# Editing a nanobody against ClpS

The site on ClpS, the ATP-dependent Clp protease adapter protein from Pseudomonadota, posed a mixed chemical problem. Its helices and a neighbouring loop placed nonpolar side chains close to acidic groups and exposed backbone, so a binder had to cover greasy surface without leaving polar atoms buried and unpaired.

Target sequence: MTKQNIISIDGEKQIDTVKKKVEPPPMYKVMLNNDDYTPMEFVIEVLVTYFNINPEKANQLMLTVHTQGRAVCGIFTAEIAETKVMQVNQHSRKYQHPLMCTMEPAQ

Starting nanobody: EVQLVESGGGVVQPGGSLRLSCAASGFSLRYSQMYWYRQAAGIERELIAAINVLGEKKYVDSVKGRFTISRDNSENTMYLQMNSLRAEDTGLYYCARNSGMRRELIVSESEMDSWGQGTLVTVSS

All structures and binding effects described here were computed, and none was measured. Residues were numbered sequentially along each chain, without an antibody numbering scheme. Each round made one edit to the parent, the best design up to that point.

## Round 1: G100S

Binder G100, in CDR3, only grazed the target stretch from D36 to M40. Modelled in the complex, the G100S variant seemed a stronger binder, and it became the parent.

The serine hydrogen-bonded to the backbone of target D36 and rested against target Y37, which probably helped seat the loop. Elsewhere, binder V53 gained contact with target L63 and binder L54 with target T67, while binder R102 lost its backbone hydrogen bond with target D36.

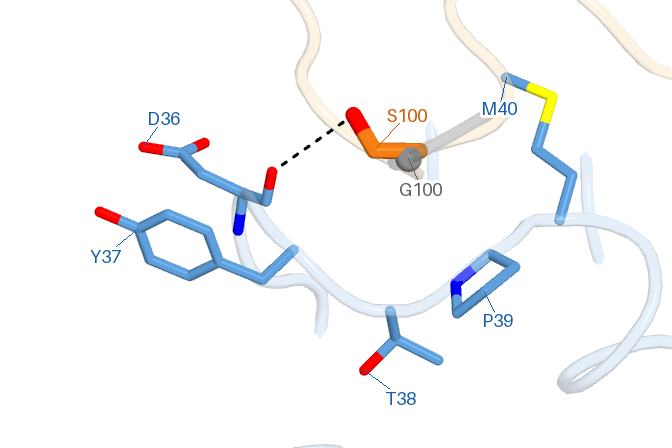
G100S beside target D36, Y37, T38, P39 and M40, with the old side chain in gray, the new one in orange and target residues in blue. In every panel, a dashed line is a polar contact in that particular model; the text follows the consensus of the predictions, so the two can differ.

## Round 2: R103L

Binder R103, in CDR3, lay against target H66 and hydrogen-bonded to the backbone of target H66 and T67. The binder bearing R103L was predicted to engage the target far less tightly than the parent, which was kept.

The variant could not be placed reliably. A leucine side chain cannot donate hydrogen bonds, so the loss of those backbone links was a likely cause.

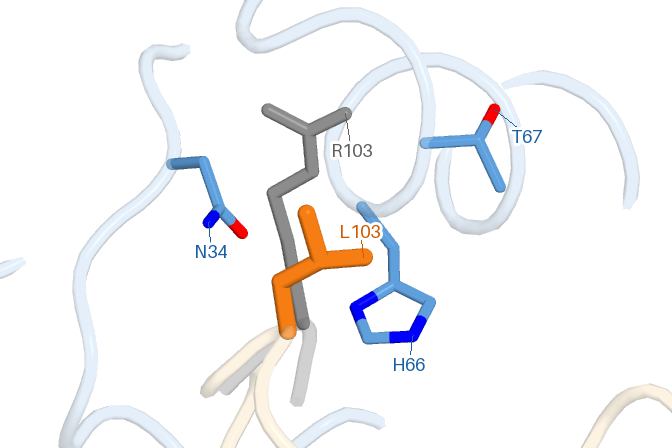
R103L with target N34, H66 and T67.

## Round 3: E104A

Binder E104, in CDR3, sat near target D36, another negative charge. After E104A, the predicted affinity was lower, and the edit was dropped.

The alanine made no lasting contact with the target. Removing a repulsion might have been expected to help, and the contacts did not explain the decline.

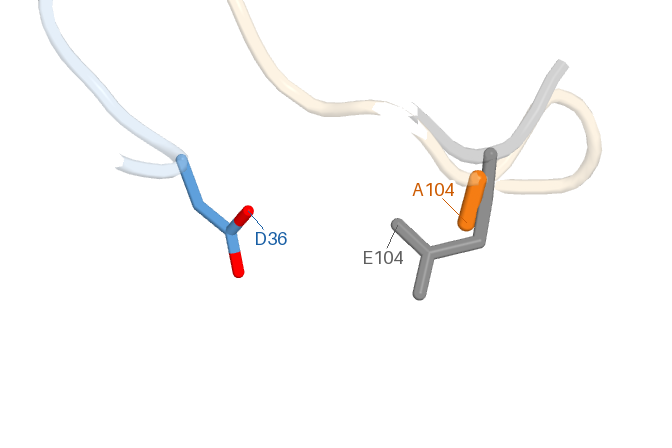
Binder edit E104A with target D36.

## Round 4: S32A

Binder S32, in CDR1, made only glancing contact with target M40. Computed binding after S32A was about the same, so the serine stayed.

Alanine brushed M40 just as lightly, suggesting that the hydroxyl had contributed little.

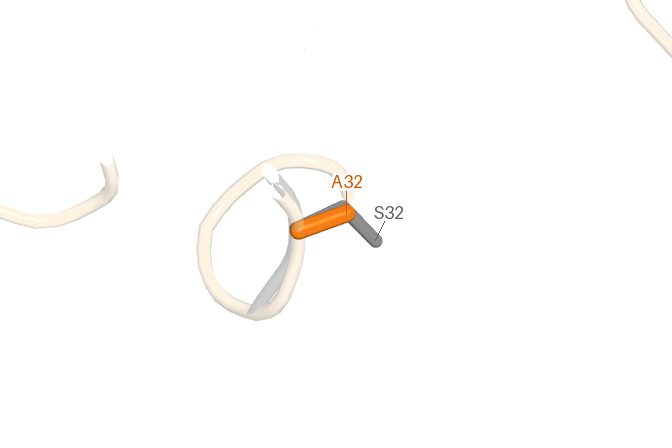
S32A, with no target residue near enough to be drawn.

## Round 5: L54Y

Binder L54, in CDR2, leaned on target L63 and T67. The predicted effect of L54Y was to strengthen binding, and the edit was carried forward.

Tyrosine kept both contacts and also reached target H66, packing against it and forming a hydrogen bond. The backbone of binder R102 gained a hydrogen bond to the same histidine, while binder V53 lost contact with target L63. A broad ring with a polar tip probably suited this partly nonpolar, partly polar helix face.

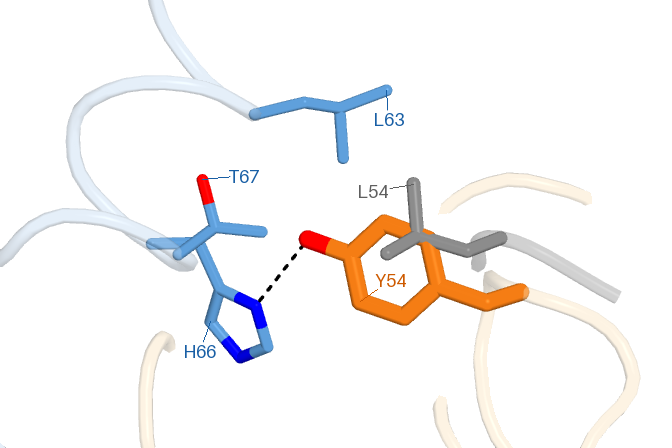
L54Y with target L63, H66 and T67.

## Round 6: S99G

Binder S99, in CDR3, shared a backbone-to-backbone hydrogen bond with target M40. In the model, S99G appeared to leave binding essentially no better or worse, and the parent stood.

Glycine made the same bond, which evidently did not depend on the serine side chain.

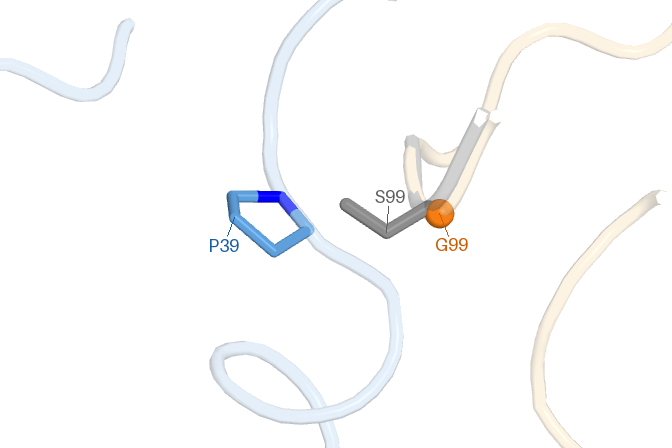
S99G with target P39.

## Round 7: V53N

Binder V53, in CDR2, rested on target M40. The modelled V53N variant seemed a much weaker binder and was set aside.

No dependable binding arrangement emerged. Asparagine is close to valine in size, but its amide would probably have given up water beside the methionine without finding a good partner in return.

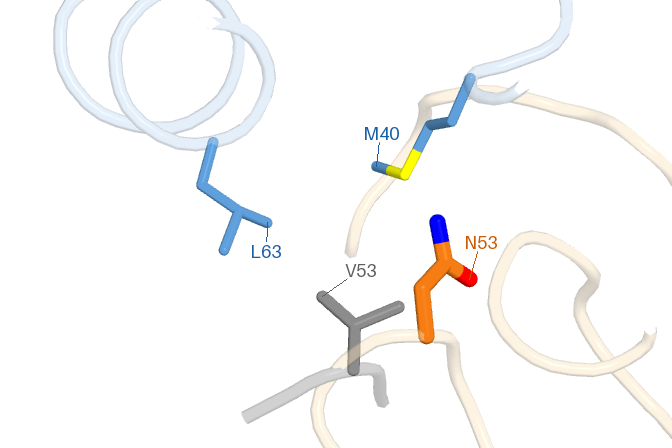
V53N with target M40 and L63.

## Round 8: R102L

Binder R102, in CDR3, lay against target D36 and formed a salt bridge with it, while its backbone hydrogen-bonded to target H66. With R102L, the binder was predicted to hold the target far less tightly than the parent did, so the arginine remained.

The position of the variant on the target was uncertain. Leucine offered no charge to pair with the aspartate, which plausibly accounted for the loss.

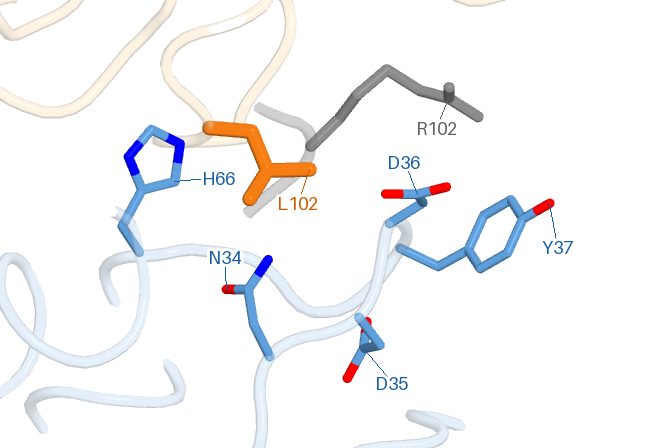
R102L, laid onto the parent's pose, with target N34, D35, D36, Y37 and H66.

## Round 9: R103V

Binder R103 still touched target H66 and bonded to the backbone of target H66 and T67. After R103V, the computed affinity was much lower, and the edit was discarded.

Valine only skimmed target N34, D36 and H66. Like leucine, it lacked both the reach and the hydrogen-bond donors of arginine, and nonpolar bulk apparently could not replace them.

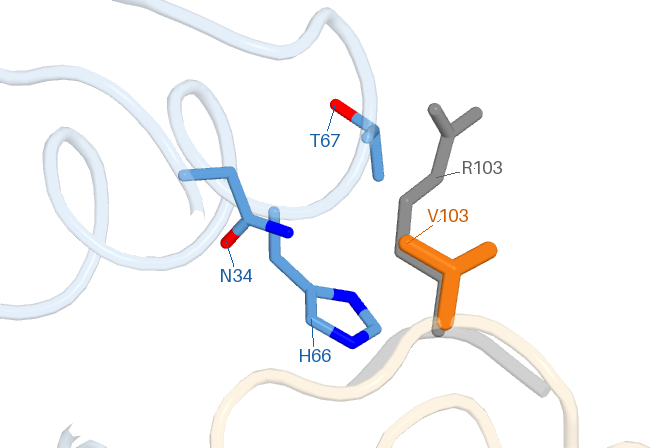
R103V with target N34, H66 and T67.

## Round 10: S100R

Binder S100, introduced in round 1, hydrogen-bonded to the backbone of target D36 and touched target Y37. Predicted binding after S100R was far weaker, and the serine was retained.

Arginine still lay against Y37, but the hydrogen bond was gone. Binder R97 gained a salt bridge with target E41, whereas binder Y31 lost its packing against target M40 and E41. The long side chain may have unsettled the wider interface from a position better suited to a small polar group.

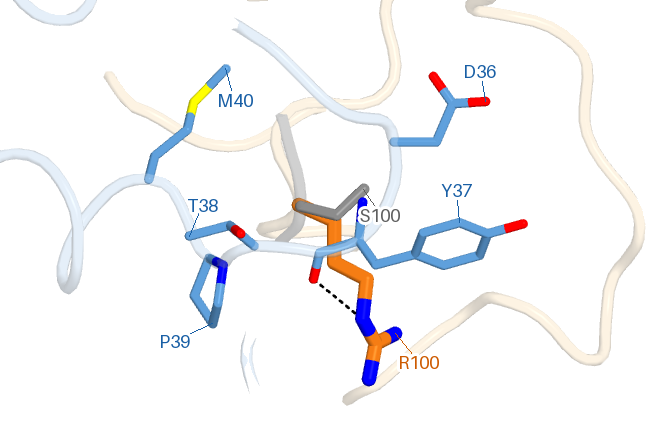
S100R with target D36, Y37, T38, P39 and M40.

## Round 11: Y54A

Binder Y54 covered target L63, H66 and T67 and hydrogen-bonded to the histidine. The computed effect of Y54A was to weaken binding greatly, so the parent was unchanged.

Alanine had no persistent contact with the target. Binder V53 regained target L63, but the backbone of binder R102 lost its bond to target H66. Together with round 5, this suggested that the position needed enough bulk to reach the helix and gained further from tyrosine's contacts with the histidine.

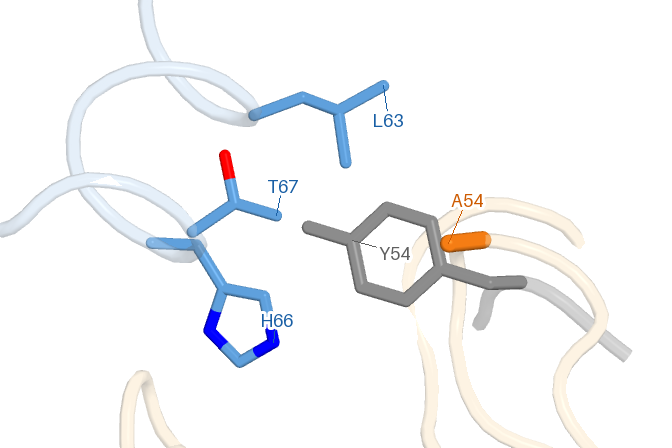
Y54A with target L63, H66 and T67.

## Round 12: Y31W

Binder Y31, in CDR1, spread across target M40, E41, I44, N59 and M62. In the model, Y31W appeared to leave the nanobody better at binding, and this variant became the parent.

Tryptophan kept target E41, I44, N59 and M62, and exchanged M40 for L63. Its larger ring system probably fitted the surface spanning these helices more fully.

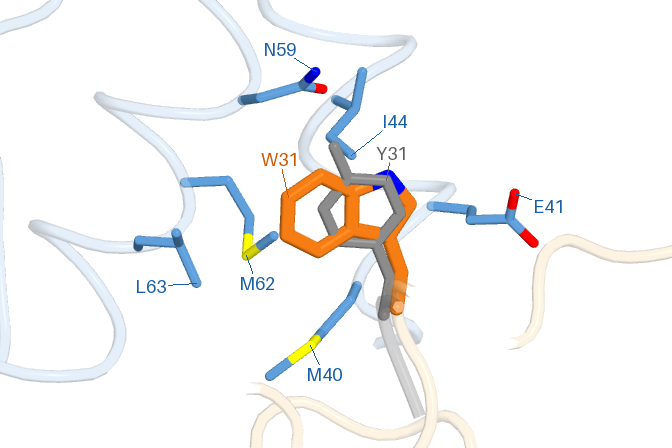
Y31W with target M40, E41, I44, N59, M62 and L63.

## Round 13: R103A

In the new parent, binder R103 retained its packing against target H66 and its bonds to the backbone of target H66 and T67. The R103A variant, modelled with the target, seemed a far weaker binder and was not kept.

The nanobody adopted a different pose, in which the alanine's backbone hydrogen-bonded with that of target M103. Leucine, valine and alanine had all fared badly here, consistent with the arginine helping to hold the binder at its site.

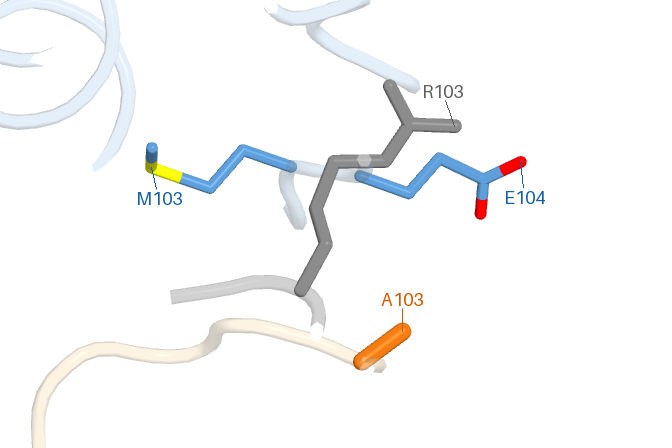
Binder edit R103A with target M103 and E104, the parent laid onto the new pose.

## Round 14: S28R

Binder S28, in CDR1, had only marginal contact with target E41 in this parent. The binder bearing S28R was predicted to engage the target about as tightly as the parent, and the edit was not adopted.

Arginine packed against E41, formed a salt bridge with it and hydrogen-bonded to it through its own backbone. These contacts did not explain the flat result, although the cost of desolvating and ordering a flexible side chain may have offset them.

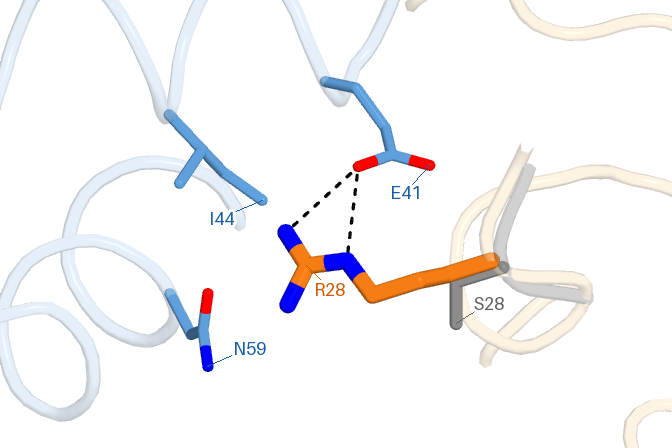
S28R with target E41, I44 and N59.

## Round 15: M101K

Binder M101, in CDR3, nestled among target N34, M40, V43, M62, V65 and H66. Its backbone hydrogen-bonded to target N34 and H66 and to the backbone of target T38. After M101K, the predicted affinity was far lower, and the methionine stayed.

The model gave no trustworthy pose. Lysine is also long and unbranched, but it would have carried a charge into a largely nonpolar pocket, probably at a heavy cost.

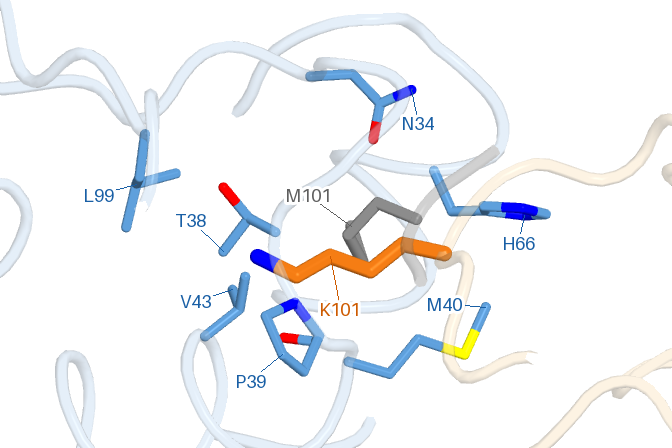
M101K, laid onto the parent's pose, with target N34, T38, P39, M40, V43, H66 and L99.

## Round 16: F27P

Binder F27, in CDR1, scarcely reached target E41. Modelled binding after F27P was about the same, and the parent was retained.

Proline made no consistent contact with the target. Tolerance of so different a residue suggested that this position contributed little to the interface.

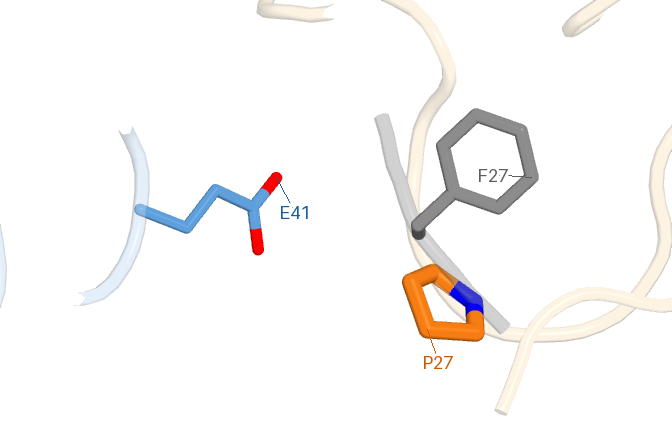
F27P with target E41.

## The resulting design

The best design was the one from round 12, carrying G100S, L54Y and Y31W. It was predicted to bind far better than the starting nanobody, and its interface was modelled with confidence.

Final sequence: EVQLVESGGGVVQPGGSLRLSCAASGFSLRWSQMYWYRQAAGIERELIAAINVYGEKKYVDSVKGRFTISRDNSENTMYLQMNSLRAEDTGLYYCARNSSMRRELIVSESEMDSWGQGTLVTVSS

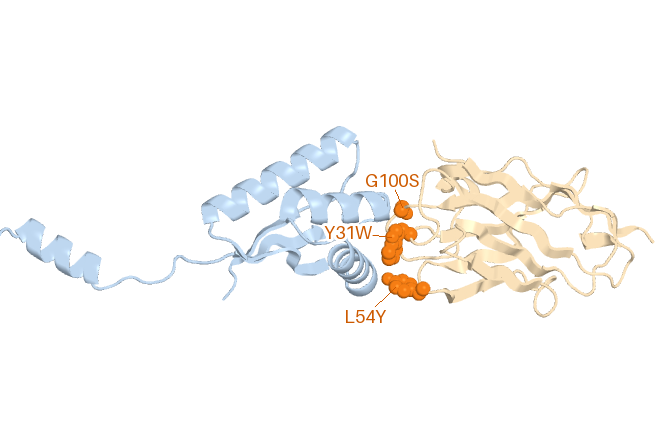
The final complex, with the target in pale blue, the binder in pale orange and the side chains from Y31W, L54Y and G100S as orange spheres.

## What ClpS wanted from a binder

The predictions favored a CDR3 that placed an uncharged, nonpolar side chain, binder M101, in the pocket lined by target M40, V43, M62 and V65, with polar contacts around it. Binder S100 supplied a small hydrogen-bonding group for the backbone of target D36, binder R102 a positive charge for that aspartate, and binder R103 a long donor for the backbone of target H66 and T67. Binder position 99 contributed through its backbone and accepted serine or glycine.

In the other loops, the predictions favored large aromatics against the helices: binder W31 over target I44, M62 and L63, and binder Y54 against target L63, H66 and T67. They also preferred nonpolar valine to asparagine at binder position 53, beside target M40.

The changes to avoid in the binder, on this computed evidence, were a charge at 101, nonpolar replacements at 102 or 103, a bulky charged residue at 100, a polar one at 53 and a very small one at 54. Charge counting alone was a poor guide, since removing binder E104 near target D36 weakened predicted binding, and adding a salt bridge from binder position 28 to target E41 brought no clear gain.